Target, response regulator PleD (possibly a single domain of it): MTTKRILIIDDDDGVRDIIQISLEVAAGWEVITACCGTEGLQLAQSEQPDAILLDVMMPDMDGATTFKRLQANPATQQIPTILLTAKAKMSEKQQFIALGVTGVITKPFEAMDLVDQIRTLLRWTN

Starting antibody Fv: VH: DVQLKQSGPGLVQPSQSLSITCTVSGFTLNNKPTHWVRQSPGKGLEWLGVIDSDDDKIYNAAFISRLTISKDNSKSQVFFKMNSLQANDTGIYYCGRERWQGIMHYWGQGTSVTVSS VL: DIQMTQTTSSLSASLGDRVTISCRASQDVRAFVNWYQQKPDGTVKLLIYYASSLQSGVPSRFSGSGSGTDYSLTISNLEQEDIATYFCQQNMIFPFTFGGGTKLEIK

Predicted starting complex, target first:
Amino acid sequence: MTTKRILIIDDDDGVRDIIQISLEVAAGWEVITACCGTEGLQLAQSEQPDAILLDVMMPDMDGATTFKRLQANPATQQIPTILLTAKAKMSEKQQFIALGVTGVITKPFEAMDLVDQIRTLLRWTN
Amino acid sequence: DVQLKQSGPGLVQPSQSLSITCTVSGFTLNNKPTHWVRQSPGKGLEWLGVIDSDDDKIYNAAFISRLTISKDNSKSQVFFKMNSLQANDTGIYYCGRERWQGIMHYWGQGTSVTVSS
Amino acid sequence: DIQMTQTTSSLSASLGDRVTISCRASQDVRAFVNWYQQKPDGTVKLLIYYASSLQSGVPSRFSGSGSGTDYSLTISNLEQEDIATYFCQQNMIFPFTFGGGTKLEIK
Repeated sequence: MTTKRILIIDDDDGVRDIIQISLEVAAGWEVITACCGTEGLQLAQSEQPDAILLDVMMPDMDGATTFKRLQANPATQQIPTILLTAKAKMSEKQQFIALGVTGVITKPFEAMDLVDQIRTLLRWTN
Repeated sequence: DVQLKQSGPGLVQPSQSLSITCTVSGFTLNNKPTHWVRQSPGKGLEWLGVIDSDDDKIYNAAFISRLTISKDNSKSQVFFKMNSLQANDTGIYYCGRERWQGIMHYWGQGTSVTVSS
Repeated sequence: DIQMTQTTSSLSASLGDRVTISCRASQDVRAFVNWYQQKPDGTVKLLIYYASSLQSGVPSRFSGSGSGTDYSLTISNLEQEDIATYFCQQNMIFPFTFGGGTKLEIK
């Protein structure tokens, strides 16, 4: 039985560290981190994670652009991607879902709620 | 436990307005979106709209011209107002508190509304 | 708007039976489907969310399945308290839409 491996793409060091600790402690998942969209694209291809958590608001290459590039690359297009967003309008969340992301999780979150939402959206079992 | 208690009139005359207050109680903070749904004999369940914690609102386009949803966080109340009621607006109106992403976890008891001529 | 269709409007079954209620979406809803129970007194409860996740406090004899356009709710070991109308709902695209309901009766 293999442990789930999740790639986190978030430019905020503090947020990225909190998410990593939350997933490792609460779920026992392996976590791979990227500090920007460009690094995220490279690691998604080389590491082939089971899922990607992708921050929306990033400098240079934002989460929407990063997701489109993941979808355009045959090596990464099948990896389910969940967007992380701060308080976005409900219409904006609808637009992300229309792009084909697996789901949208709103910041801030509790660690157990984060794990529960990820399991639900990916249809993973404990 | 979280509860949603609805108040409002049961009998409304044609062309008048319907007002329903949904009061949320329990230990959980009232920081989640509240949805409104009605059930009518002719159309079954219809989603009417939603208000989130930041007062962002989405209305069903079929109702947007006569529907207003608002809230008062200090009283843990959400307000529903629909103008220009007609006979086909007869039904049961529910408020519902979202679990997340549009999933209605807790439902009010329902407000039965009859529009009589 | 996405239409949700429950072709069976009424269903009779015996206590202890296994019952399956179907729901079909007019387009792929990617598991954004929830199931609700409406009791005869009008009270409504969430049973299943995101196609197959069981809401806390709901008996394990309830289960959901499906993908794409086709979803179902299964009740195993039917009990008297399961007399209700069951609705599916898609929550992928506004306006959220409901199936027409399936009324379950115990014979």

The site spans two helical stretches of PleD, one carrying Met90, Gln94 and Ile97, the other Gln117, Thr120 and Leu121, along with Val104 on a strand and Arg123 in a loop. Target residues have no prefix, while H: and L: mark the antibody's heavy and light chains, each numbered sequentially.

At the start, CDR-H2 gathers around Met90, CDR-L3 hydrogen-bonds to Gln94 through its backbone, and H:Trp100 and L:Tyr50 lie against Thr120 and Leu121. All structures and binding effects described here are computed predictions, not measurements. Each variant is made from, and compared with, the best design so far, called the parent.

## Variant 1: L:Arg30Pro

L:Arg30Pro, in CDR-L1, is predicted to weaken binding. The arginine rests against Ile97 and hydrogen-bonds to its backbone, whereas proline, short and unable to donate a hydrogen bond, makes no lasting contact. The bond from H:Gln101 to the Val104 backbone also disappears. Losing this hold on the target's main chain is the likely cost, and the arginine stays.

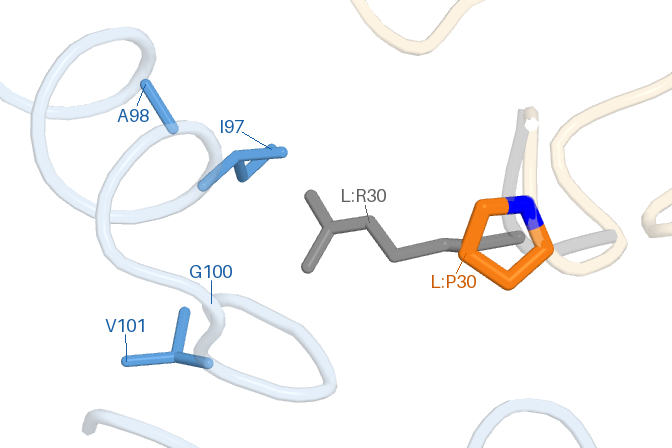
L:Arg30Pro near Ile97 and Gly100, with the old side chain in gray, the new one in orange and target residues in blue. Only one of the repeated predictions is pictured each time, with dashes for its possible hydrogen bonds; the text follows the consensus of the predictions, so the two can differ.

## Variant 2: H:Asp54Tyr

H:Asp54Tyr, in CDR-H2, gives a poorer predicted binder. Aspartate only grazes Lys87, while tyrosine packs against Lys87 and Ala88, and CDR-L1 gains contacts with Ile97 and Gly100. However, H:Asp56 loses its packing and hydrogen bond with Met90, and the L:Phe94 backbone lets go of Gln94. The contacts at Met90 and Gln94 seem to be worth more than the new ones, and the mutation is dropped.

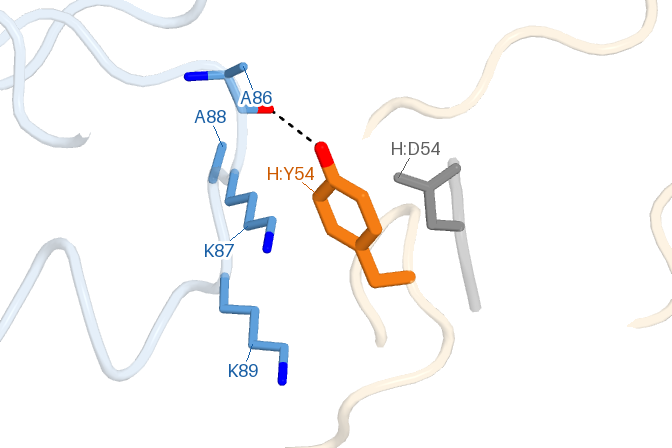
H:Asp54Tyr beside the target stretch from Ala86 to Lys89.

## Variant 3: H:Gln101Tyr and L:Ala31Ile

Together, H:Gln101Tyr in CDR-H3 and L:Ala31Ile in CDR-L1 are predicted to strengthen binding. The glutamine's hydrogen bond to the Val104 backbone gives way to a tyrosine that lies against Met90, Lys93, Ile97 and Val104 and bonds to the Gln94 backbone. A ring suits this largely nonpolar surface, which can include the hydrocarbon stem of the lysine. Meanwhile, isoleucine reaches Leu121 and Arg123, where alanine only brushes Arg123.

Elsewhere, Asp113 gains a salt bridge from H:Arg99 and a hydrogen bond from H:Trp100, which leaves Leu121. H:Asp56 and H:Ile58 stop packing against Met90, the latter moving to Ser91. Neither mutation can be credited alone, and both pass into the new parent.

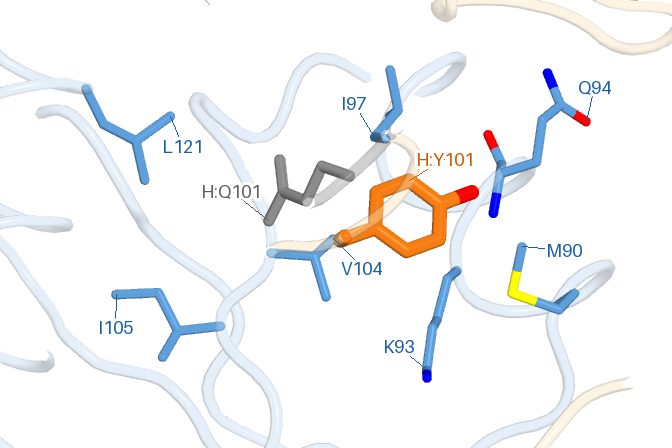
H:Gln101Tyr among Met90, Lys93, Gln94, Ile97 and Val104.

## Variant 4: L:Ile93Leu

In CDR-L3, L:Ile93Leu is predicted to be helpful. Both isomers only skim Gln94, with leucine also grazing Ala98. The clearer changes lie elsewhere: H:Asp56 and H:Ile58 return to Met90, and the L:Phe94 backbone bond to Gln94 is restored, while H:Ile58 leaves Ser91 and H:Tyr101 leaves Met90. Moving the side chain's branch away from the backbone may let the loops settle better. Leucine is carried forward.

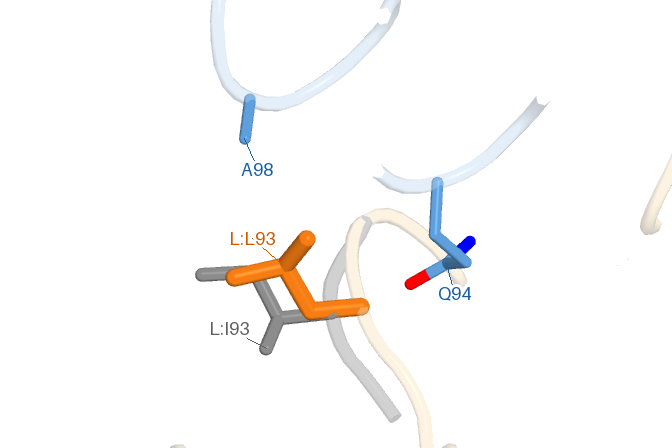
L:Ile93Leu next to Gln94 and Ala98.

## Variant 5: L:Phe96Tyr

L:Phe96Tyr, also in CDR-L3, makes a better predicted binder. It adds a hydroxyl, but either ring has only glancing contact with Gln94 and no other contact changes, so the contacts do not explain the gain. This variant becomes the parent.

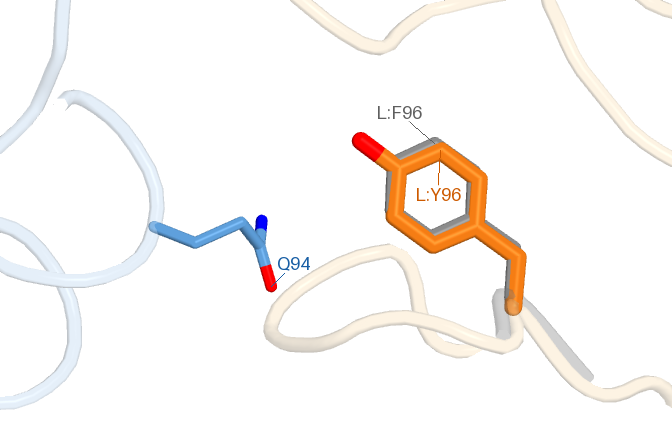
L:Phe96Tyr near Gln94.

## Variant 6: L:Tyr50Asp

L:Tyr50Asp, in CDR-L2, is predicted to weaken binding greatly. The parent's tyrosine covers Thr120 and Leu121, and its backbone hydrogen-bonds to Arg123. The mutant cannot be placed reliably on the target, so its contacts are unknown. A small, charged side chain is plausibly a poor substitute for a ring against leucine, even with an arginine nearby. Tyrosine is retained.

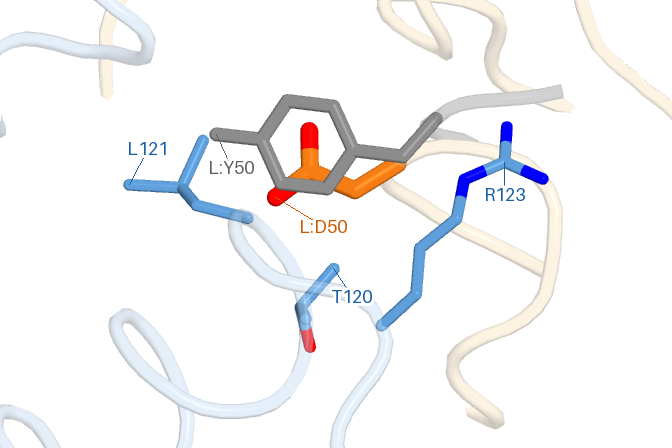
L:Tyr50Asp with Thr120, Leu121 and Arg123.

## Variant 7: L:Ser52Asn

L:Ser52Asn, further along CDR-L2, is predicted to be harmless, with no clear gain. Serine and asparagine both hydrogen-bond to Arg123, which suggests that either small polar side chain can supply the acceptor. The parent keeps its serine.

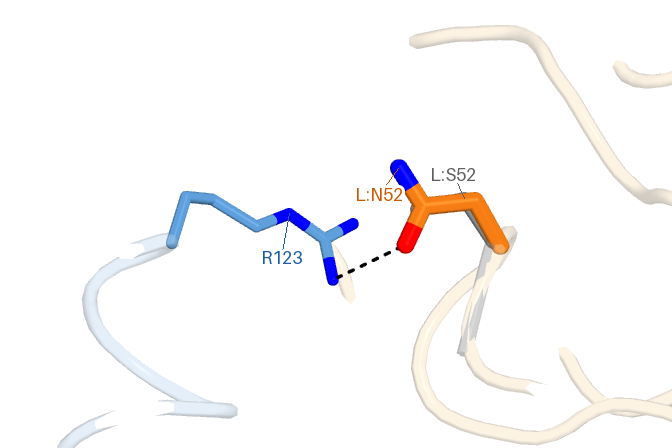
L:Ser52Asn beside Arg123.

## Variant 8: L:Tyr96Leu

Back in CDR-L3, L:Tyr96Leu is predicted to be harmful. Leucine loses the tyrosine's light touch on Gln94, and the L:Met92 backbone no longer bonds to that residue, although L:Leu93 now packs against it. The ring may support the loop's shape around Gln94, which would let it matter despite little direct contact. Tyrosine stays.

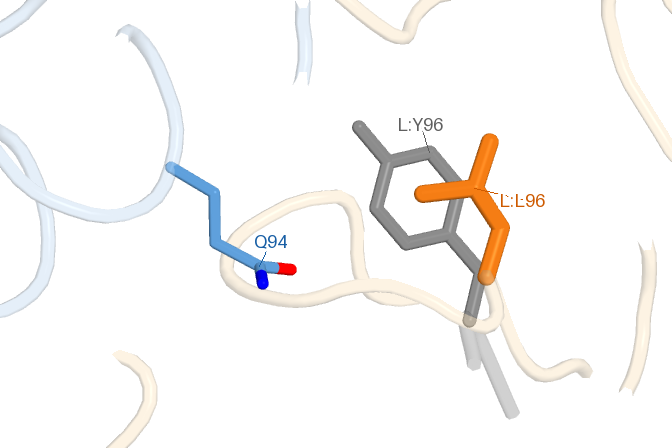
L:Tyr96Leu near Gln94.

## Variant 9: H:Tyr101Leu

The CDR-H3 variant H:Tyr101Leu is a poorer predicted binder. Leucine still meets Lys93 and Val104 but misses Ile97. L:Phe94 also comes off Met90, while L:Leu93 gains packing against Gln94. Being hydrophobic is apparently not enough here, and the tyrosine's longer reach probably helps it span the patch. The parent is unchanged.

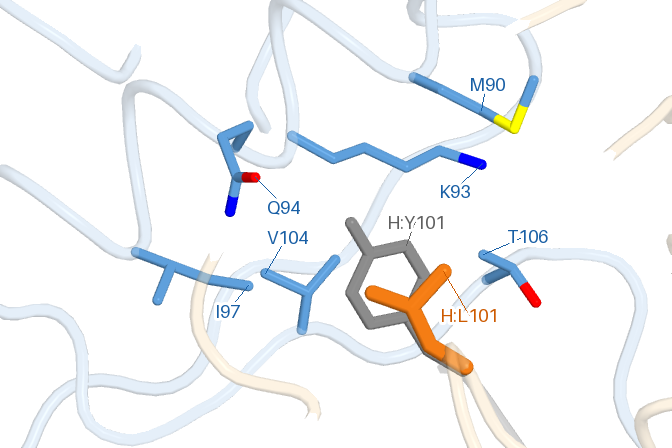
H:Tyr101Leu among Lys93, Ile97 and Val104.

## Variant 10: H:Arg99Ala and L:Tyr50His

Combining H:Arg99Ala in CDR-H3 with L:Tyr50His in CDR-L2 is predicted to be very harmful. Alanine cannot form the salt bridge to Asp113, and neighbouring H:Trp100 loses its hydrogen bond to Asp113 and its packing against Asp116 and Gln117. Histidine keeps the backbone bond to Arg123, but its smaller, more polar ring no longer covers Thr120 and Leu121.

New contacts from H:Tyr101 to Gln117 and Leu121, and from L:Arg30 to Gly100, do not compensate. Both mutations remove contacts along the same helical stretch, so the blame cannot be divided, and neither is kept.

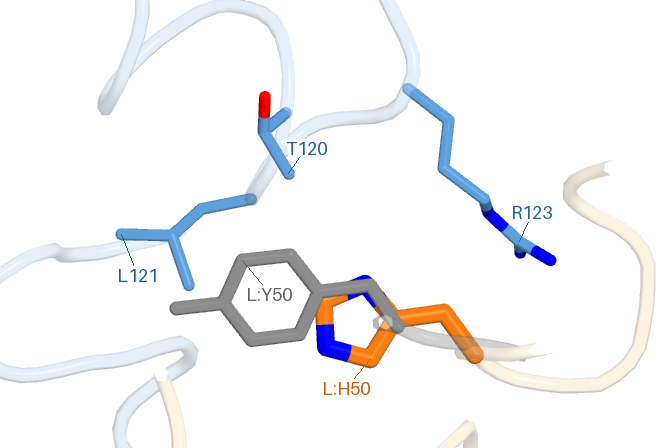
L:Tyr50His with Thr120, Leu121 and Arg123.

## Variant 11: H:Val50Leu and L:Leu93Val

H:Val50Leu in CDR-H2, paired with L:Leu93Val in CDR-L3, gives a much poorer predicted binder. H:Leu50 touches Met90 as the valine does, and H:Tyr101 joins it there. L:Val93 still skims Gln94 but loses the leucine's faint contact with Ile97 and Ala98, and the L:Phe94 backbone bond to Gln94 breaks.

Valine, like the original isoleucine, branches close to the backbone, which may disfavor that bond. Crowding at Met90 is another possibility. These modest contact changes do not fully explain so large a drop, and both mutations are discarded.

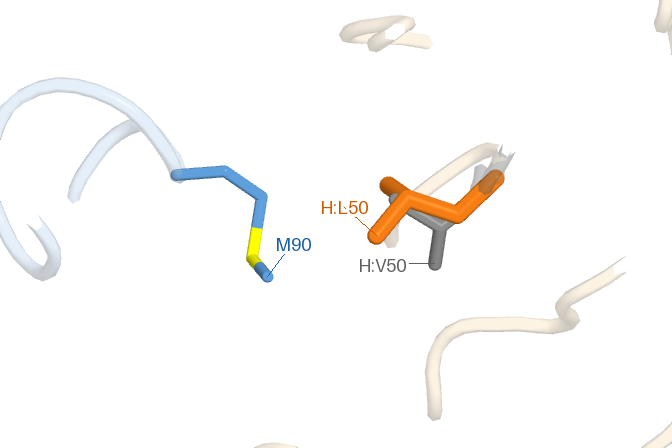
H:Val50Leu beside Met90.

## Variant 12: H:Asp56Glu

H:Asp56Glu, in CDR-H2, is predicted to leave binding about the same. Either acid lies against Lys89 and Met90 and hydrogen-bonds to the Met90 backbone, so there appears to be room for the extra methylene. Aspartate remains in the parent.

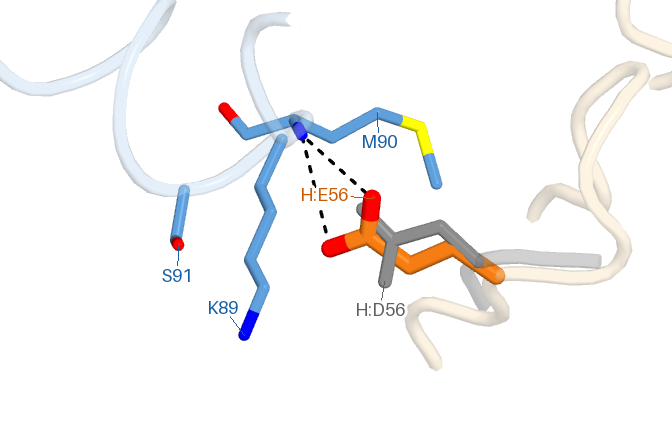
H:Asp56Glu alongside Lys89, Met90 and Ser91.

## Variant 13: L:Ile31Phe

In CDR-L1, L:Ile31Phe is predicted to be roughly neutral. Phenylalanine keeps the isoleucine's contact with Arg123 but not with Leu121. L:Tyr50 also trades its backbone bond to Arg123 for a hydrogen bond to the Leu121 backbone. The changes seem to balance, and isoleucine stays.

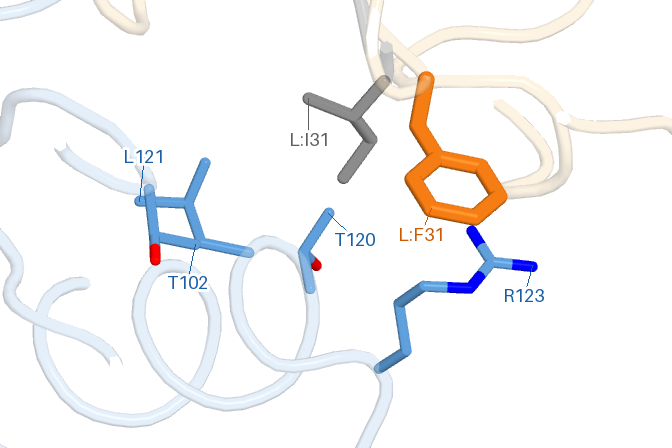
L:Ile31Phe near Thr102, Leu121 and Arg123.

## Variant 14: L:Ile31Asp

L:Ile31Asp is predicted to be harmless, though no better than the parent. A salt bridge to Arg123 replaces the packing against Leu121 and Arg123, while L:Tyr50 gains packing against Arg123 and a bond to the Leu121 backbone. Arginine offers both a hydrocarbon stem and a charged tip, which may explain why such different partners fare alike. Isoleucine is again retained.

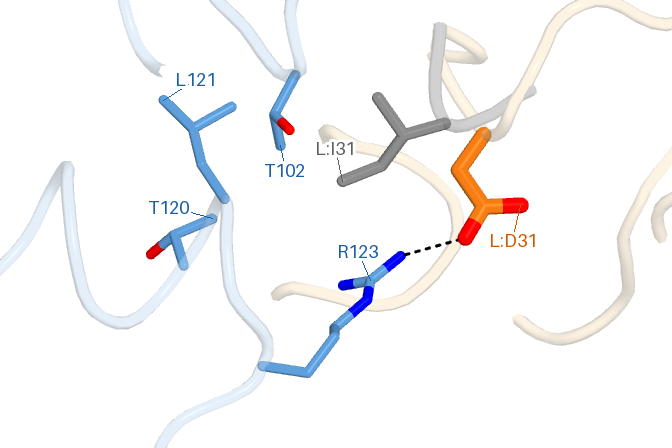
L:Ile31Asp near Thr102, Leu121 and Arg123.

## Variant 15: H:Tyr101Trp and L:Ser53Arg

H:Tyr101Trp in CDR-H3 plus L:Ser53Arg in CDR-L2 is predicted to weaken binding. Tryptophan keeps the tyrosine's contacts with Lys93, Ile97 and Val104 and adds Met90. Arginine lies against Thr120, where serine only grazes Thr120 and Arg123, and L:Leu93 gains packing against Gln94.

The added contacts do not explain the loss. The bulkier ring may fit less comfortably, or the new positive charge may be repelled by Arg123, but this pair cannot separate those effects. Neither mutation is kept.

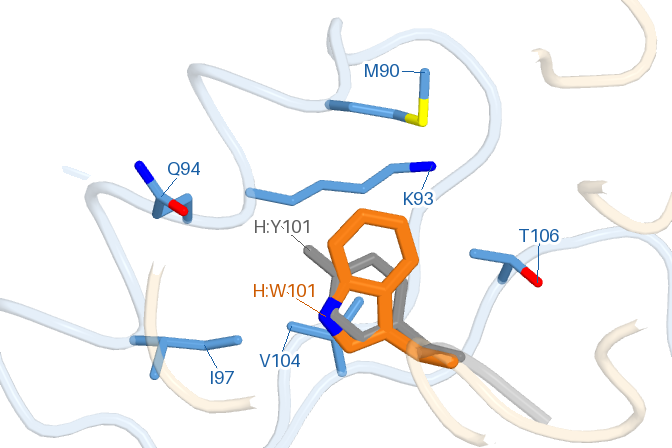
H:Tyr101Trp among Met90, Lys93, Ile97 and Val104.

## The resulting design

The best design is variant 5, carrying H:Gln101Tyr, L:Ala31Ile, L:Ile93Leu and L:Phe96Tyr. It is a far better predicted binder than the starting Fv, and its interface is modelled with confidence.

Final sequence: VH: DVQLKQSGPGLVQPSQSLSITCTVSGFTLNNKPTHWVRQSPGKGLEWLGVIDSDDDKIYNAAFISRLTISKDNSKSQVFFKMNSLQANDTGIYYCGRERWYGIMHYWGQGTSVTVSS VL: DIQMTQTTSSLSASLGDRVTISCRASQDVRIFVNWYQQKPDGTVKLLIYYASSLQSGVPSRFSGSGSGTDYSLTISNLEQEDIATYFCQQNMLFPYTFGGGTKLEIK

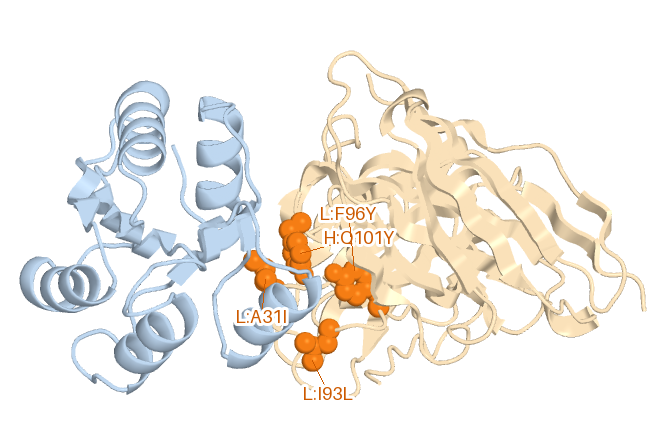
The whole final complex, with PleD in pale blue, the Fv in pale orange and the side chains that differ from the start as orange spheres.

## What PleD wants from a binder

The predictions favor aromatic cover on the nonpolar patches: H:Tyr101 across Lys93, Ile97 and Val104, and L:Tyr50 over Thr120 and Leu121. Polar anchors accompany it, with L:Arg30 reaching the Ile97 backbone and the CDR-L3 backbone holding Gln94. In that loop, L:Leu93 and L:Tyr96 are preferred, probably for indirect reasons. The best model also surrounds Met90 with CDR-H2 and L:Phe94, and engages Asp113 through H:Arg99 and H:Trp100, though no variant isolates the value of those contacts.

There is predicted latitude at L:31 (isoleucine, phenylalanine or aspartate), L:52 (serine or asparagine) and H:56 (either acid). The predictions argue against proline at L:30, tyrosine at H:54, aspartate at L:50 and leucine at H:101 or L:96, and against the paired mutations of variants 10, 11 and 15. Overall, they favor preserving the tyrosine packing and the hydrogen bonds around Gln94 over simply adding bulk.